Researcher: The target is a bacterial YdhG-like domain-containing protein, with this sequence: MDEHVNAYIEKQQSPQREICYELRRIILEALPGVQEEMKWGVPSYDHGNYYIVALKTHVNIGFALKGLSKAERLLLKGKGKTMRHLEVFSLEKIEEKRVVKLILLVHERTQVSSTQNKQ

The starting binder is a nanobody, numbered sequentially along its chain: DVQLQESGGGSVQAGGSLTLSCTASGLIVDTTAMGWYRQAPGKERELIATIFASGSINYKDSVQGRFIITRDNTGDNTKSTVTLQMNRLKPEDTAVYYCNTFDFSTDEQTWGQGTRVTVSS

Predicted starting complex, target first:
Amino acid sequence: MDEHVNAYIEKQQSPQREICYELRRIILEALPGVQEEMKWGVPSYDHGNYYIVALKTHVNIGFALKGLSKAERLLLKGKGKTMRHLEVFSLEKIEEKRVVKLILLVHERTQVSSTQNKQ
Amino acid sequence: DVQLQESGGGSVQAGGSLTLSCTASGLIVDTTAMGWYRQAPGKERELIATIFASGSINYKDSVQGRFIITRDNTGDNTKSTVTLQMNRLKPEDTAVYYCNTFDFSTDEQTWGQGTRVTVSS
Repeated sequence: MDEHVNAYIEKQQSPQREICYELRRIILEALPGVQEEMKWGVPSYDHGNYYIVALKTHVNIGFALKGLSKAERLLLKGKGKTMRHLEVFSLEKIEEKRVVKLILLVHERTQVSSTQNKQ
Repeated sequence: DVQLQESGGGSVQAGGSLTLSCTASGLIVDTTAMGWYRQAPGKERELIATIFASGSINYKDSVQGRFIITRDNTGDNTKSTVTLQMNRLKPEDTAVYYCNTFDFSTDEQTWGQGTRVTVSS
């Protein structure tokens, strides 16, 4: 577990702190051995393919769009060209199975790109 | 819409210093990270320094200890100026430097037009 990510989460107010910890757990369990680092000043995973950010009223979990179809991108909110997100307003509202499904979908799409880039 | 104004840059001898500045307006300060990427000739654009609204800072290892990013927020959550003080410059720091904003509430990014930095040996 990354020490700087832990310090970031500990500084957050409730309920964002607890939501951040739960989303962190979900990412780390879905992707064993994934790189965890601070990037853009927020927790980041798999070289920026995922992020967690605590905002004033909620927490966003971010997902890379690379390789996602137009229909798959509609599963996410935001206006970004490279990233979109889900919004989480409370710990009870985390739909873990949905979040895991999105994590694994994005991972599958980025793994195809990484394998092709080994050349 | 976020508007960026970049300034600074130029040519210096190795060991010298330069300062880059970027003023962003029309942004949501509390949700936006700001910083610099750079692109050397023939290389991919790389993120080198960022600062989030909370003051959280990250540097790429190659610039850690030489570059200093600071942020000054004004305009009631709508305007920020970031400054990159670049010290002990090396020829490998030669690149076009791009100011960048990333708004985490929308995932929108804004890019500056770029500022050329040339470091002579």

Modeller: Every structure and outcome here is predicted, and none is measured.

Researcher: What does D30S, in the binder's CDR1, do?

Modeller: The predicted outcome is essentially unchanged. The aspartate only grazes target K56, and serine finds no lasting partner, so this side chain seems to contribute little. The starting design stays.

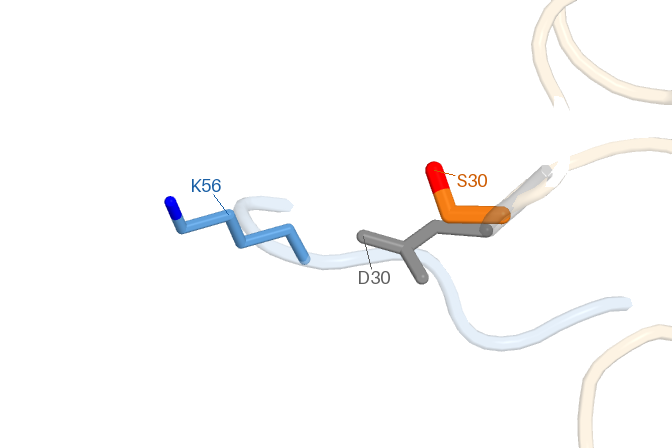
D30S beside target K56, with the old side chain in gray, the new one in orange and the target residue in blue. Here and below, any dashes link polar atoms that lie close in one sampled model; some don't hold up in repeat predictions, and the text doesn't count them.

Researcher: What about S105I+D107S in CDR3?

Modeller: That is a predicted loss, and the pair is dropped. Binder I105 makes a backbone hydrogen bond to target H85. S107 keeps the aspartate's hydrogen bonds to target Y51 and H85 and still touches M83, but no longer lies against R84 and H85. Losing that fit and the negative charge may be the cost, though neither mutation is tested alone.

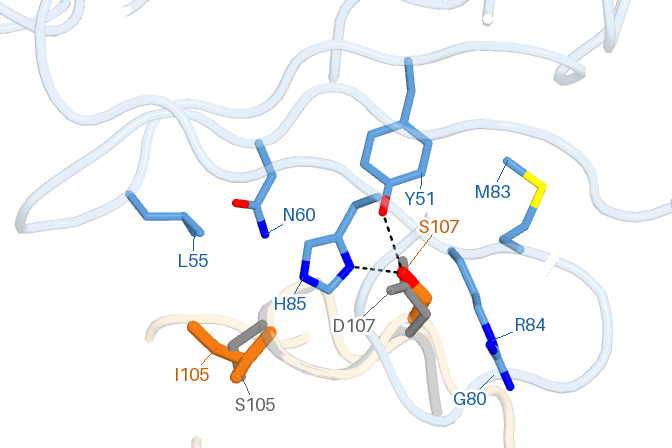
S105I+D107S among target Y51, L55, N60, M83, R84 and H85.

Researcher: And N58S+N100L, in CDR2 and CDR3?

Modeller: The modelled interface improves, making this the best design so far. Binder S58 stays against target M38 and adds a hydrogen bond to the G41 backbone. L100 puts a hydrophobic side chain against target W40, where asparagine had no stable contact. Binder A33 also meets that tryptophan, and T50 hydrogen-bonds to its backbone.

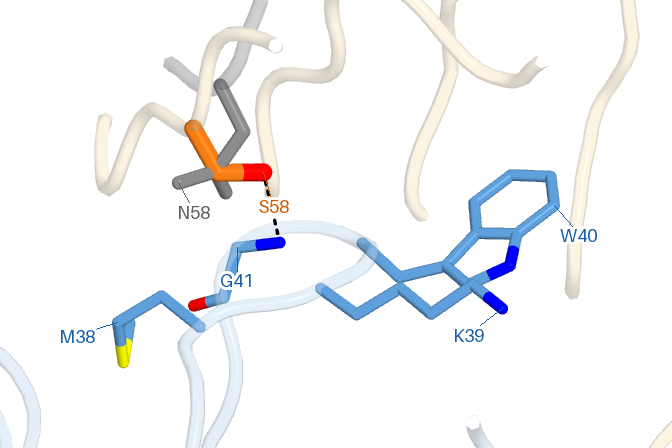
N58S with target M38, K39, W40 and G41.

Researcher: What happens with S58N, which restores the asparagine while keeping L100?

Modeller: It is less likely to bind, by the model, so serine stays. Asparagine hydrogen-bonds to the target backbone at M38, W40 and G41, but gives up packing against M38, while binder L47 loses target K39. This round shows that serine matters in its own right, perhaps because its small size lets the surfaces settle together.

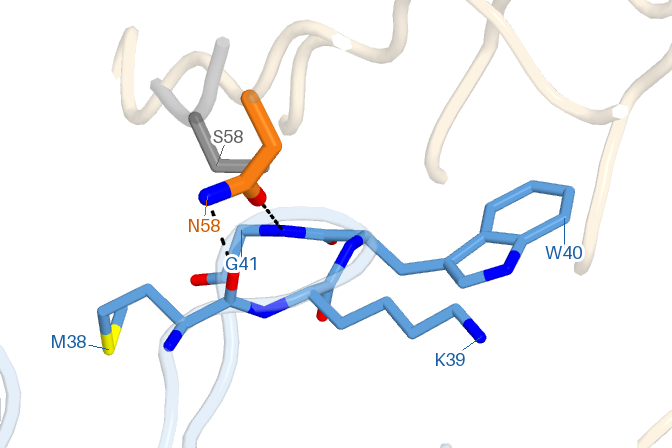
S58N alongside target M38, K39, W40 and G41.

Researcher: How does F104V in CDR3 fare?

Modeller: It brings a large predicted loss and is discarded. The phenylalanine rests on a hydrophobic patch of target W40, V42, Y51 and V53, with a backbone hydrogen bond to N60. The valine variant cannot be placed reliably, leaving no new contacts to interpret. Valine is hydrophobic too, but may be too short to fill the space.

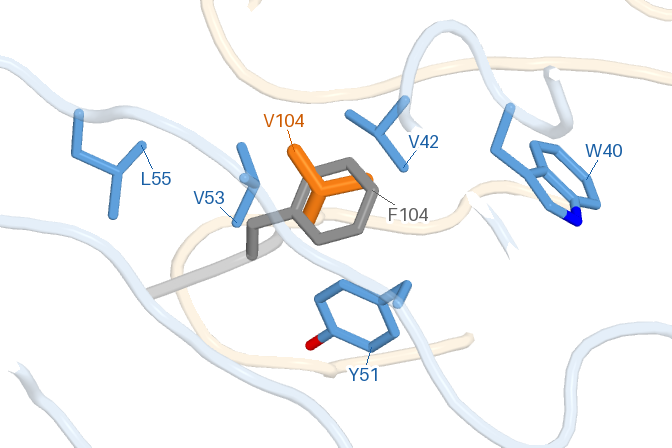
F104V with target W40, V42, Y51, V53 and L55.

Researcher: What comes of S58R+L100D?

Modeller: The modelled interface deteriorates sharply, so S58 and L100 remain. Arginine still touches target M38 but lacks the hydrogen bond to G41, and aspartate loses leucine's contact with target W40. Hydrogen bonds from binder T50 to target W40 and binder Q109 to target T82 also disappear. A charge beside the tryptophan is plausibly unfavorable, as is bulk at 58, but their effects cannot be separated.

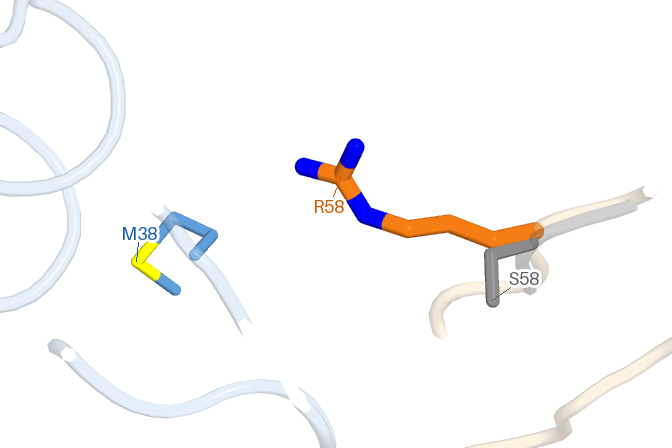
S58R near target M38, with the old binder overlaid on the new pose.

Researcher: And T31W+S56V, in CDR1 and CDR2?

Modeller: By the model, this design is far less likely to bind, and it is set aside. W31 keeps the contact with target L55 and reaches K56. Valine, however, has no hydroxyl to replace serine's hydrogen bond to the target G41 backbone, and it loses target Y8. Binder T50, F52 and S58 lose interactions too, suggesting that one or both mutations unsettle CDR2.

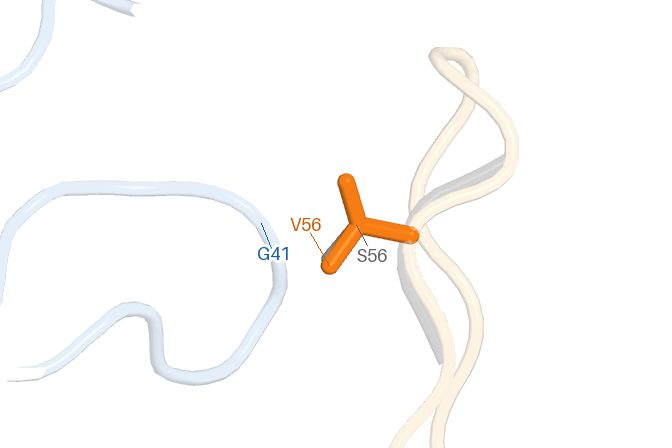
S56V near target G41, with the old binder superimposed on the new pose.

Researcher: What does D107Y do?

Modeller: The result is a predicted loss, so aspartate stays. Tyrosine leans on target Y51 and M83 and hydrogen-bonds to H85, but loses the hydrogen bond to Y51 and the packing against R84 and H85. The binder shifts, gaining hydrogen bonds to target H4, K11 and Q12 while giving up interactions at L55, K39 and W40. The ring may be too large for the original arrangement.

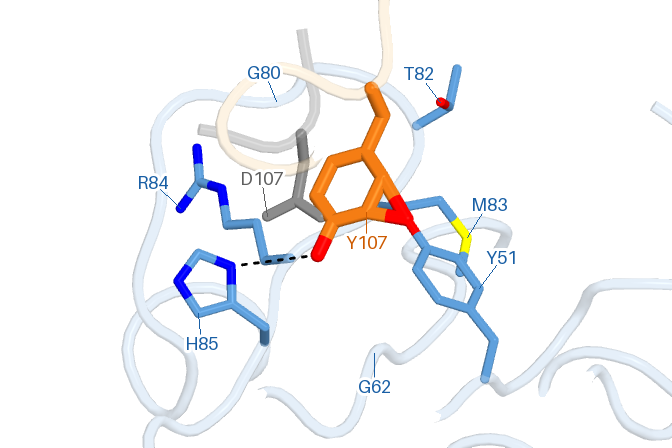
D107Y among target Y51, T82, M83, R84 and H85.

Researcher: How about F52L+S58G, both in CDR2?

Modeller: The modelled interface deteriorates, and neither is kept. Binder F52 covers target V42 and V53, whereas leucine touches G41 instead. Glycine at 58 only brushes target G41, losing both the hydrogen bond there and the M38 contact. Binder F104 also parts from target W40. Either mutation could be responsible, since both remove side-chain atoms from the interface.

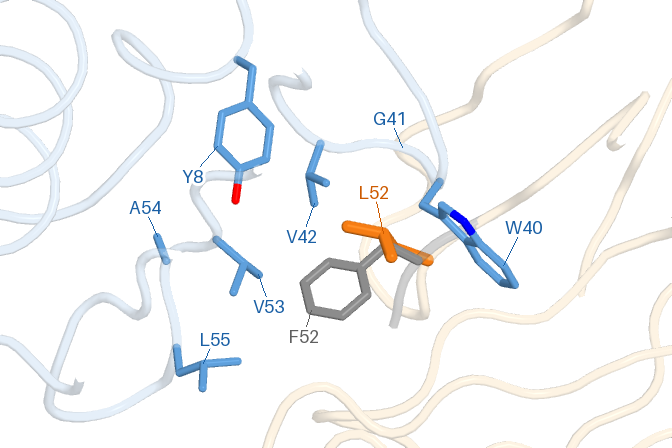
F52L with target Y8, W40, G41, V42 and V53.

Researcher: What is the effect of T32S in CDR1?

Modeller: The design is about as likely to bind as before, by the model. Neither side chain has a lasting contact with the target. A salt bridge appears between binder D30 and target K56 without evident benefit, and T32 is retained.

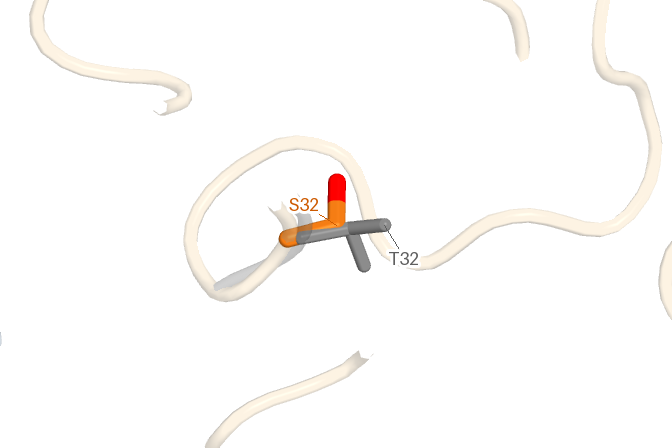
T32S, with no target residue close enough to be drawn.

Researcher: And T50F in CDR2?

Modeller: This is a predicted gain and becomes the best design so far. Threonine touches target W40 and hydrogen-bonds to the backbone of W40 and G41. Phenylalanine gives up those bonds and sets an aromatic ring against W40. Binder framework residue Y37 now hydrogen-bonds to that tryptophan and S58 reaches target K39, though S56 loses its packing against G41. A broader hydrophobic surface around W40 probably outweighs the lost bonds.

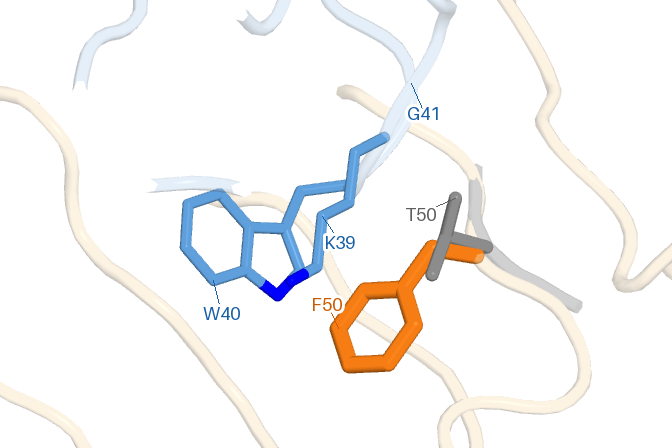
T50F beside target K39, W40 and G41.

Researcher: With F50 in place, what does D107Y do?

Modeller: It gives a large predicted loss and is not kept. Tyrosine touches target Y51 and M83 but makes neither of the aspartate's hydrogen bonds, to Y51 or H85. The binder shifts again: T31 leaves target L55, L47 leaves K39, and Y37 trades its hydrogen bond to W40 for simple packing. Both rounds with this mutation suggest that the site suits a compact polar group.

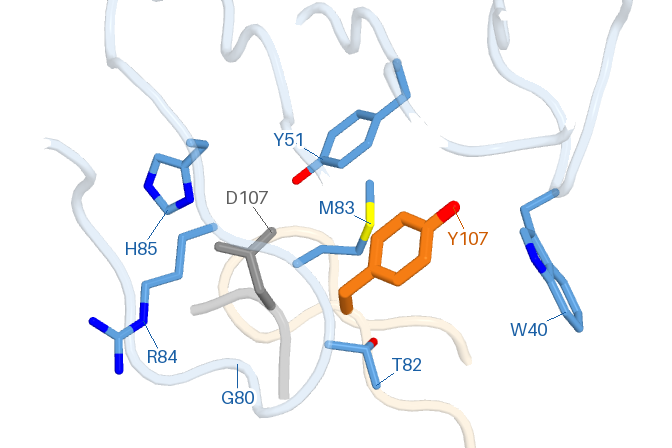
D107Y with target W40, Y51, M83, R84 and H85.

Researcher: What about F104R+D107Y?

Modeller: The pair makes the design much less likely to bind, by the model, and is rejected. No dependable binding arrangement emerges. Arginine would bring a charge to a hydrophobic patch, but D107Y is already very costly alone, so arginine's share is unknown.

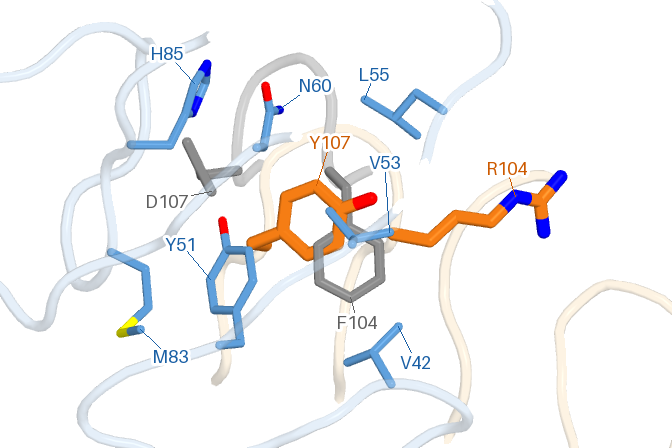
F104R+D107Y among target V42, Y51, V53, N60, M83 and H85.

Researcher: How does F52W turn out?

Modeller: The modelled interface deteriorates badly, so F52 stays. Phenylalanine spans target G41, V42 and V53, while tryptophan keeps only V53. Nearby, binder S56 loses target Y8, and S58 loses M38 and K39. The larger ring system seems to fit poorly and disturb its CDR2 neighbors.

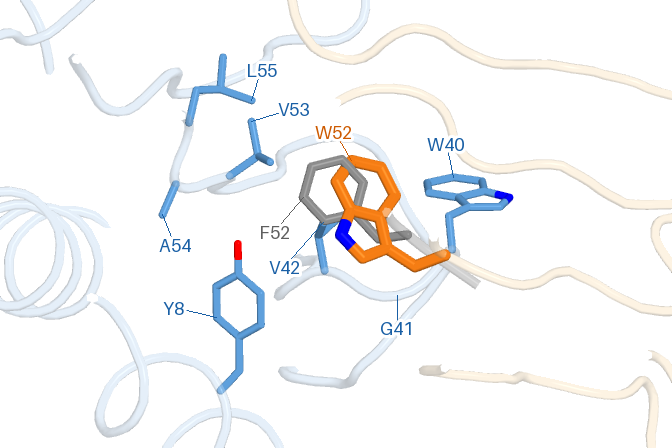
F52W alongside target Y8, W40, G41, V42 and V53.

Researcher: And F104L?

Modeller: That design is more likely to bind, by the model, and is now the best design so far. Leucine loses target W40 but keeps V42, Y51, V53 and the backbone hydrogen bond to N60, and adds a backbone hydrogen bond to Y51. Binder Q109 loses its bond to target T82. Leucine may have the reach that valine lacks, while letting the loop sit more comfortably than phenylalanine does.

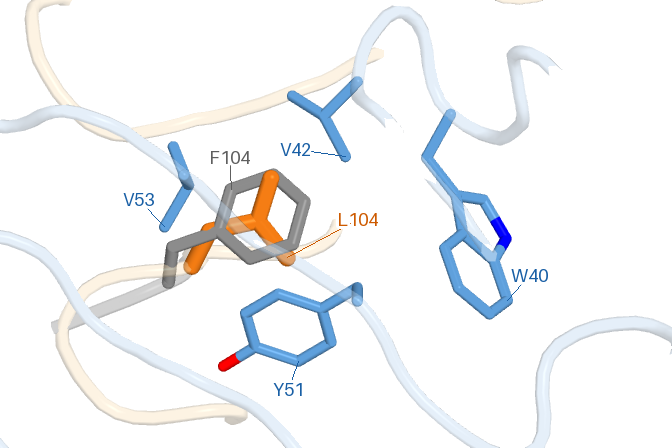
F104L with target W40, V42, Y51 and V53.

Researcher: What does F102W+D107W in CDR3 do?

Modeller: The predicted loss is large, and both mutations are dropped. Binder F102 bridges target W40 and M83, and D107 hydrogen-bonds to target Y51 and H85. With both replaced, the binder has no trustworthy placement. Crowding around M83 is plausible, but there are no new contacts to confirm it or to single out either mutation.

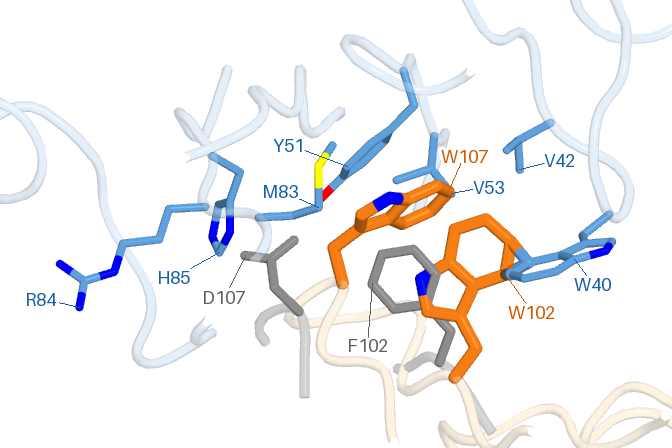
F102W+D107W among target W40, Y51, M83, R84 and H85.

Researcher: Which design is best overall?

Modeller: The one carrying T50F+N58S+N100L+F104L. By the model, it is far more likely to bind than the starting design, and its interface is predicted with confidence. Its sequence is: DVQLQESGGGSVQAGGSLTLSCTASGLIVDTTAMGWYRQAPGKERELIAFIFASGSISYKDSVQGRFIITRDNTGDNTKSTVTLQMNRLKPEDTAVYYCLTFDLSTDEQTWGQGTRVTVSS

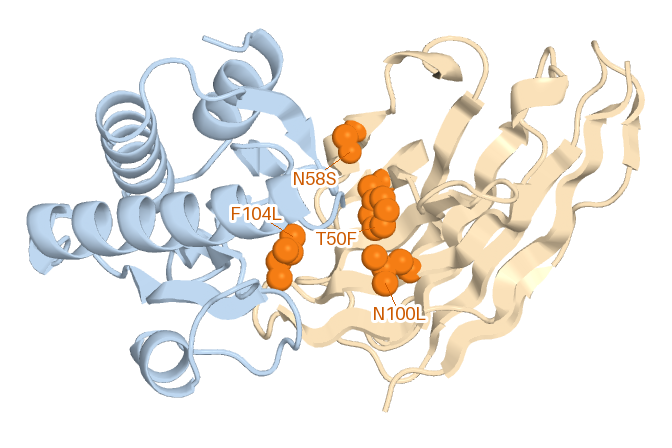
The whole final complex, with the target in pale blue, the binder in pale orange and the side chains that differ from the start as orange spheres.

Researcher: What does this target want from a binder?

Modeller: The predictions favor a largely hydrophobic surround for target W40, supplied by binder A33, L47, F50 and F102, with a hydrogen bond from Y37. L100 is carried along, but it is never tested alone and is not among the final contacts.

Along the target backbone at W40 and G41, they favor small hydrogen-bonding side chains: serine at binder 58 and, less certainly, at 56. The patch around target V42 and V53 calls for hydrophobic residues of fitting size, with phenylalanine at binder 52 and leucine at 104. At binder 107, aspartate is preferred, hydrogen-bonding to target Y51 and H85, while neighboring T106 pairs its backbone with that of target K79 and G80.

The predictions argue against tryptophan at binder 52, asparagine at 58, valine at 104 and tyrosine at 107. On the weaker evidence of paired mutations, they also discourage charges at 58, 100 and 104, removing the hydroxyl at 56, and tryptophans at 102 and 107.